# A nanobody interface on an AbiEi antitoxin C-terminal domain-containing protein

The surface covered by the nanobody was a patchwork of loops, strands and helices, with acidic and basic side chains set among small nonpolar ones. It belonged to an AbiEi antitoxin C-terminal domain-containing protein from Gemmatimonadota. All structures and outcomes described here were computed, and none was tested experimentally.

Target sequence: MARSIPPSLAALVEHLELERKPTVTLEEISRIAEEQGLKTPGRIVAHRLARLGWLLRTPVRGAWEFAPADRAGAIPDADPLLPLKALLSASREDLPAALALGSALWIQDLAERSPDRGEVALPYGIPIPPALRREYRVLRHTAHLDPAHVGGLPVQRPATVLVHLATRPTAVRSWSSVLDCLEALTQLSSYDEIATELRGRPKSVHVRLAYLTSGVEPELSSRLGIEPAGKVWFGPRRTLRRHDSTWNVADTVLPYHPSEVRRRP

Starting nanobody sequence: ELQLVESGGGLVQAGGSLTVSCAASGRTLRFLIMGWSRQAPGKERELVAVIRPRGRTSYADTVKGRFTISRDNAKNTLYLQMNSLKPEDTAMYYCAALKIYDDDASYWGQGTQVTVSG

Residues were numbered sequentially along each chain, without an antibody numbering scheme. Every change was made in the binder, and each variant was compared with the working design, the best obtained up to that point.

## The CDR loops around target Glu183, Asp109 and Gln108

With R30D, predicted binding held steady. In CDR1, Arg30 had formed a salt bridge with target Glu183 while lying against the like-charged target Arg264. Aspartate made no lasting contact, and the binder shifted. Losing an attraction and a repulsion together may have left the balance unchanged.

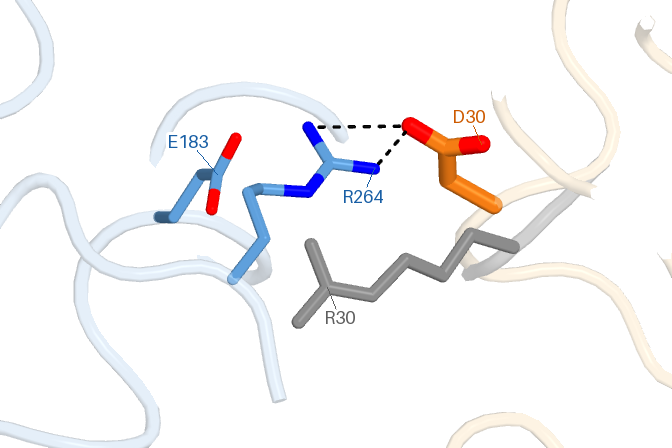
R30D near target Glu183 and Arg264, with the old side chain in gray, the new one in orange and target residues in blue. The close-ups each come from a single predicted structure, whose polar contacts are dashed; a bond that most other predictions lack is treated as absent in the text.

R30T had no appreciable effect on modelled binding. Threonine also gave up the contacts with target Glu183 and Arg264. As the binder moved, its Arg52 replaced its Arg54 as the salt-bridge partner of target Asp109. Arginine thus appeared to offer little net benefit at position 30.

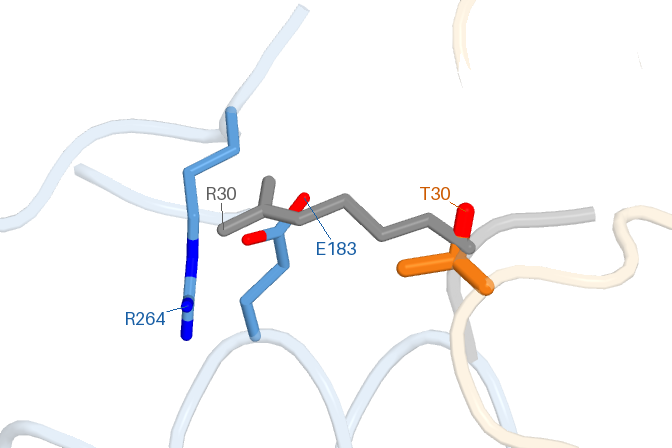
R30T beside target Glu183 and Arg264.

Adding R54W+Y101S was expected to leave binding much the same. In CDR2, Trp54 lost the arginine's salt bridge to target Asp109 but hydrogen-bonded to the backbone of target Leu110. In CDR3, Ser101 only grazed the surface where tyrosine had hydrogen-bonded to target Gln108 and rested against Ala148, Val150 and Pro158. New contacts, including a salt bridge from binder Asp103 to target Arg157, may have compensated.

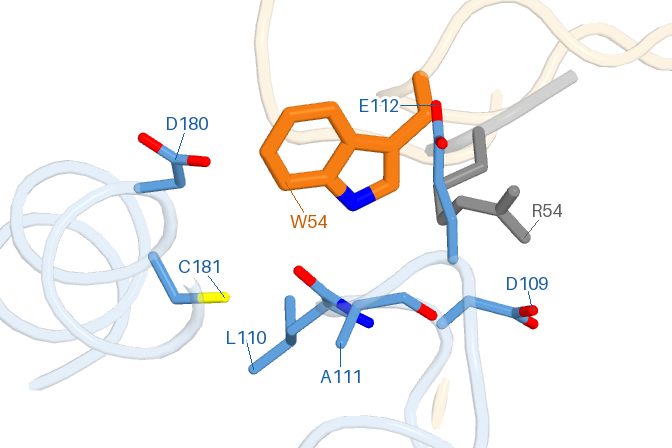
R54W with target Asp109, Leu110, Ala111 and Glu112.

The T28H+R30Y variant was predicted to bind less tightly than the working design. Binder Thr28 had lain against target Gln187, and Arg30 had paired with target Glu183. The variant could not be placed reliably, so its contacts offered no explanation, and neither change could be blamed alone.

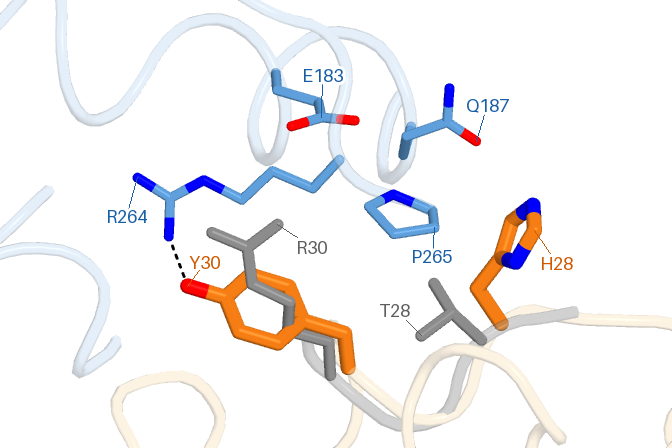
T28H+R30Y near target Glu183, Gln187, Arg264 and Pro265.

R30K+Y101T made the binder stickier toward the target in the prediction, and both changes entered the working design. Lys30 kept the salt bridge to target Glu183 and hydrogen-bonded to the backbone of target Arg264, without the earlier close approach of like charges. Thr101 lost the tyrosine's hydrogen bond but sat against target Gln108, Ala148 and Val150. The binder also moved, pairing its Arg52 with target Asp109. This comparison could not divide the credit between the changes.

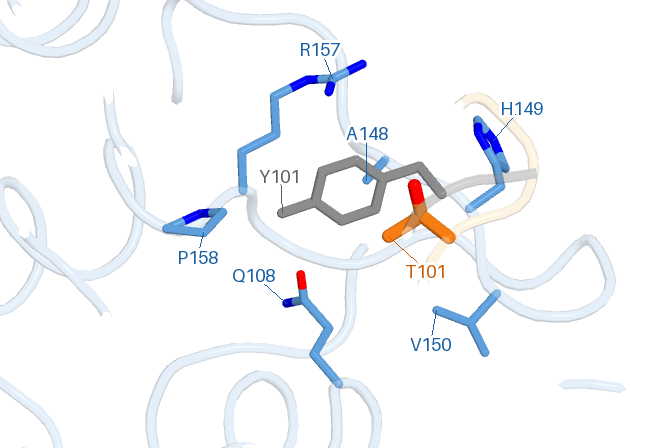
Y101T among target Gln108, Ala148, Val150 and Pro158.

## CDR3 and the strand at target His149

Computed binding of the D102V variant was weaker than that of the working design. Binder Asp102 had paired backbone to backbone with target His149, touched Val150, and hydrogen-bonded to the backbones of target Gly151 and Gly152. Valine, whose side chain cannot form hydrogen bonds, held no stable contact in the altered pose.

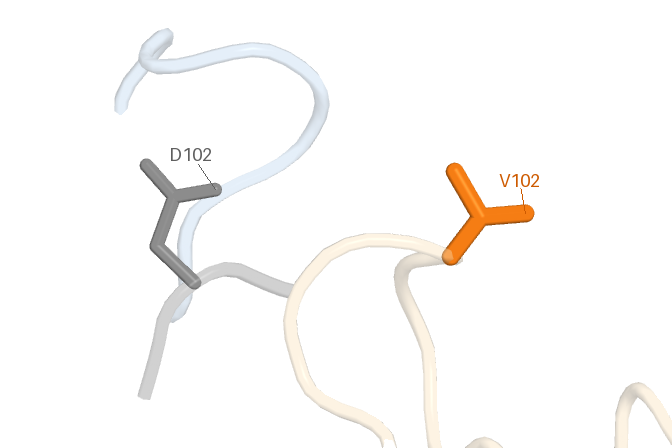
D102V, with the previous binder superposed on the new pose and no target residue drawn.

With D102Y, predicted binding weakened. Tyr102 left the target segment from His149 to Gly152 and instead lay against target Arg157, hydrogen-bonding to it through its own backbone. The ring was probably ill suited to the site that had held a short carboxylate.

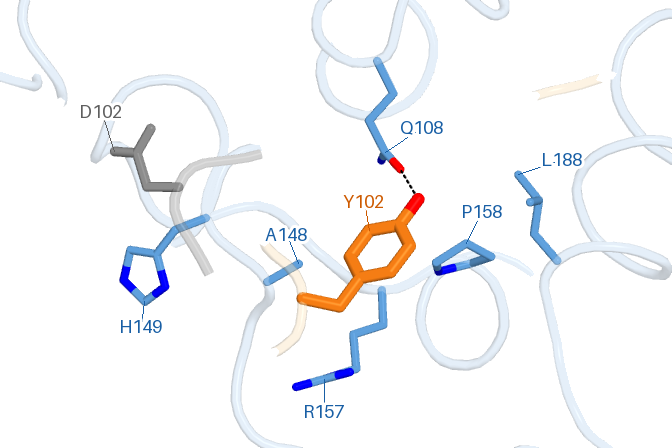
D102Y near target His149 and Arg157, with the previous binder superposed on the new pose.

A105P was favorable for modelled binding and was carried forward. Neither alanine nor proline made a lasting target contact, but the binder settled differently. Its Thr28, Lys30 and framework Leu47 gained packing against target Gln187, Glu183 and Thr23, respectively, while its Arg52 and Pro53 left target Asp109. Proline restricts the backbone and may have acted indirectly by shaping CDR3.

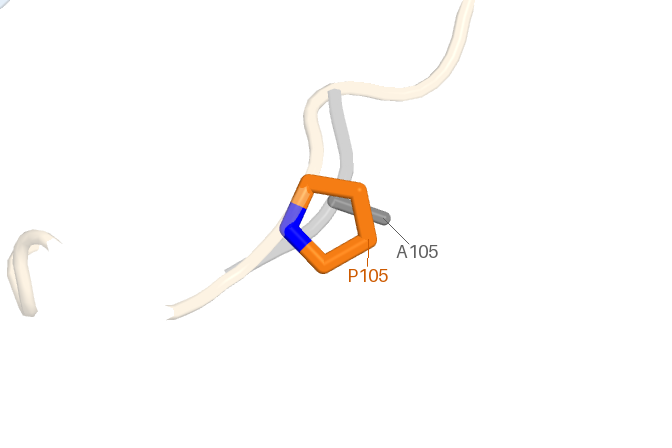
A105P, with the previous binder overlaid on the new pose and no target residue drawn.

Adding D102N was expected to make binding far weaker. Asn102 retained the backbone pairing with target His149 and the bond to Gly151, but lost target Gly152 and Val150. The binder shifted, and its Leu47 came away from target Thr23 and Thr58. Since asparagine nearly matches aspartate in size, the large penalty suggested a need for the carboxylate itself, which readily accepts hydrogen bonds from successive backbone amides.

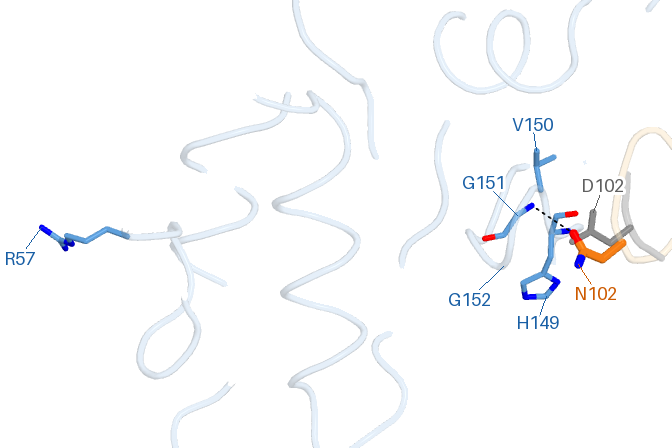
D102N with target Arg57, His149, Val150, Gly151 and Gly152.

The Y59F+D102I variant was predicted to bind less tightly than the working design. In CDR2, Tyr59 had only brushed target Pro22 and Thr23, and phenylalanine made no persistent contact. Ile102 lost the aspartate's whole network. The other substitutions at position 102 made that loss the likelier cause, although Y59F was never examined alone.

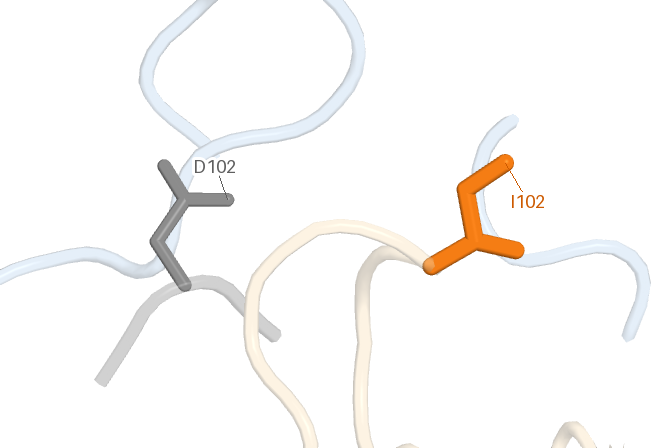
D102I, with the previous binder superposed on the new pose and no target residue drawn.

## The target's Pro59 loop and Glu183 helix

R52T+L98R left the binder less sticky toward the target in the model. Binder Arg52 had touched target Leu56, hydrogen-bonded to the Arg57 backbone and formed a salt bridge with Glu65, whereas the shorter threonine bonded to target Asp109 instead. Binder Leu98 had rested against target Arg57, Thr58 and Pro59, and arginine found no stable partner. Either loss could have contributed, as could the accompanying displacement of binder Leu47.

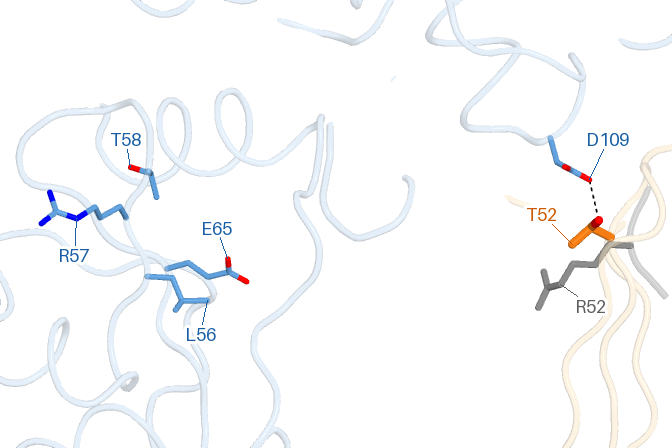
R52T among target Leu56, Arg57, Thr58, Glu65 and Asp109.

For the K30R variant, computed binding was weaker than that of the working design. Arginine preserved the salt bridge to target Glu183, but gave up the hydrogen bond to the backbone of target Arg264 and again brought the two positive charges close. This reversion isolated a benefit of lysine, plausibly that it reached the acid with less repulsion.

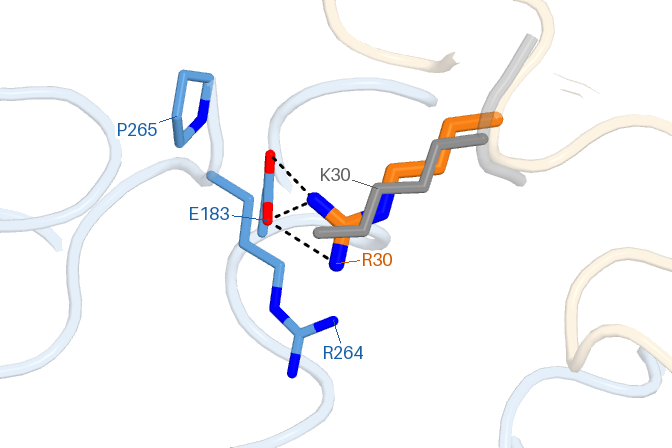
K30R beside target Glu183, Arg264 and Pro265.

With L98A, predicted binding improved, and the change joined the working design. Ala98 kept contact with target Pro59 while relinquishing Arg57 and Thr58. Nearby, binder Lys99 gained packing and a hydrogen bond to the backbone at target Leu188, and binder Asp103 met target Ala148. A smaller side chain may have let CDR3 seat more closely.

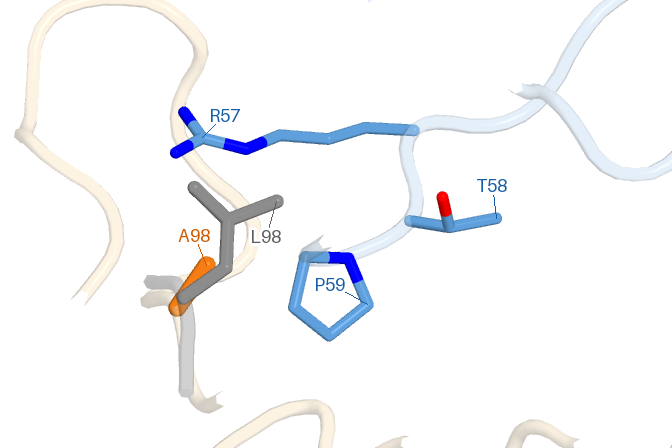
L98A with target Arg57, Thr58 and Pro59.

R27G had no clear effect on modelled binding and was not retained. In CDR1, Arg27 had only skimmed target Gln187 and Leu188, so glycine, which made no lasting contact, apparently sacrificed little.

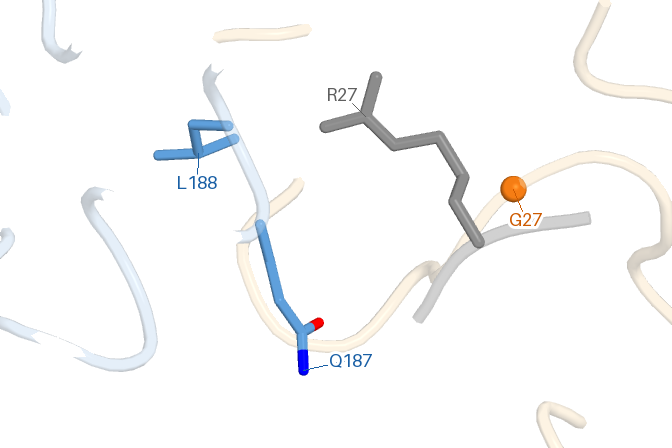
R27G near target Gln187 and Leu188.

Adding K30Y was expected to make binding much weaker. Tyrosine lay against target Arg264 and hydrogen-bonded to it, but the salt bridge to target Glu183 disappeared. Aspartate and threonine had shed that bridge without cost, but they had replaced an arginine whose attraction was probably offset by repulsion. Lysine seemed to have more to lose.

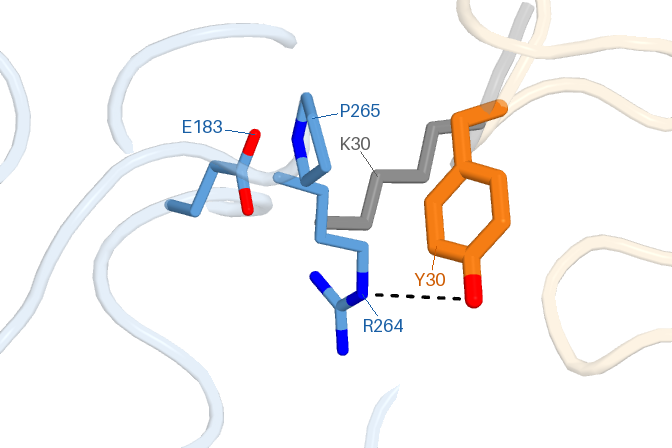
K30Y beside target Glu183, Arg264 and Pro265.

## CDR3 beside target Gln108 and Arg57

The T101W variant was predicted to bind about as tightly as the working design, which kept threonine. Tryptophan preserved the hydrogen bond from its backbone to target Arg57 and the contact with Ala148, while bonding to target Gln108 and reaching Pro158. These gains may have been cancelled as binder Lys99 and Asp103 lost hydrogen bonds to the target backbone.

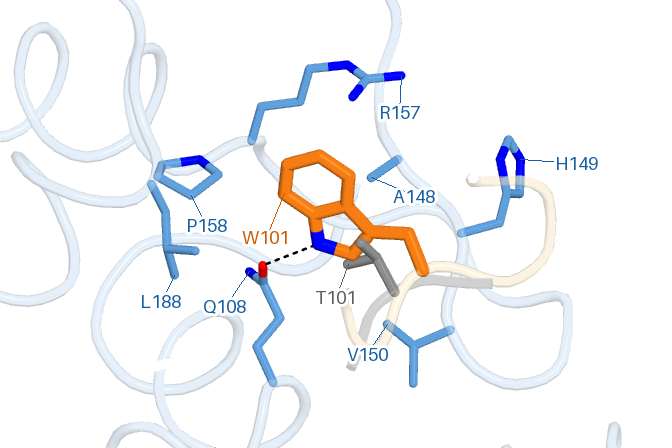
T101W among target Gln108, Ala148, His149, Pro158 and Leu188.

P105D left the binder no more or less sticky in the prediction and was not adopted. Proline had lightly touched target Arg57, and aspartate grazed target Arg57 and Arg61 without forming a salt bridge. Because aspartate did as well as proline, rigidity alone was a doubtful account of the earlier gain over alanine, which the contacts at this position did not explain.

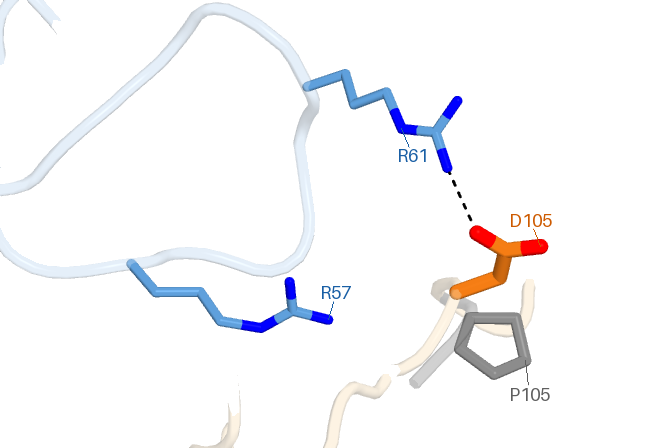
P105D near target Arg57 and Arg61.

## The interface as a whole

The best design of the series carried R30K+L98A+Y101T+A105P. Its predicted binding was far better than that of the starting nanobody, and its interface was modelled with confidence.

Final nanobody sequence: ELQLVESGGGLVQAGGSLTVSCAASGRTLKFLIMGWSRQAPGKERELVAVIRPRGRTSYADTVKGRFTISRDNAKNTLYLQMNSLKPEDTAMYYCAAAKITDDDPSYWGQGTQVTVSG

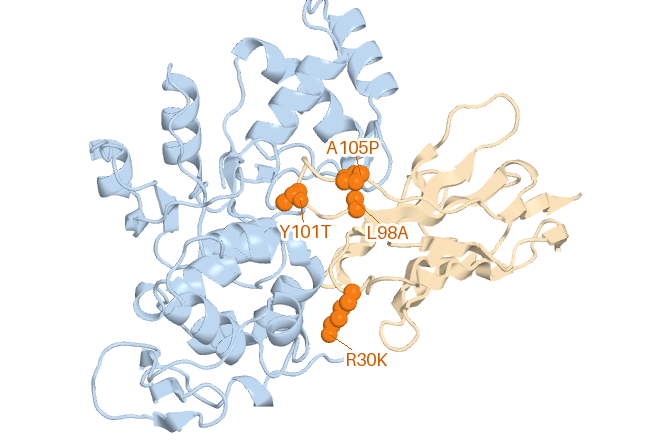
The final complex, with the target in pale blue, the binder in pale orange and the side chains that differ from the start as orange spheres.

The predictions most clearly favored aspartate at binder position 102, facing the target backbone from His149 to Gly152, and lysine at position 30, linking target Glu183 to the Arg264 backbone. They preferred a small alanine at position 98, against target Pro59, and proline over alanine at 105, where aspartate served about equally. In the best model, binder Phe31 lay along the target's Glu183 helix, framework Leu47 covered target Thr23 and Thr58, and binder Arg52 paired with target Glu65, although none of these was changed in isolation.

Binder position 101 accepted threonine or a large aromatic, and position 27 needed no side chain. The predictions argued against arginine or tyrosine in place of Lys30, against combining R52T with L98R, and against every tested replacement for Asp102, whether branched, aromatic or as similar as asparagine.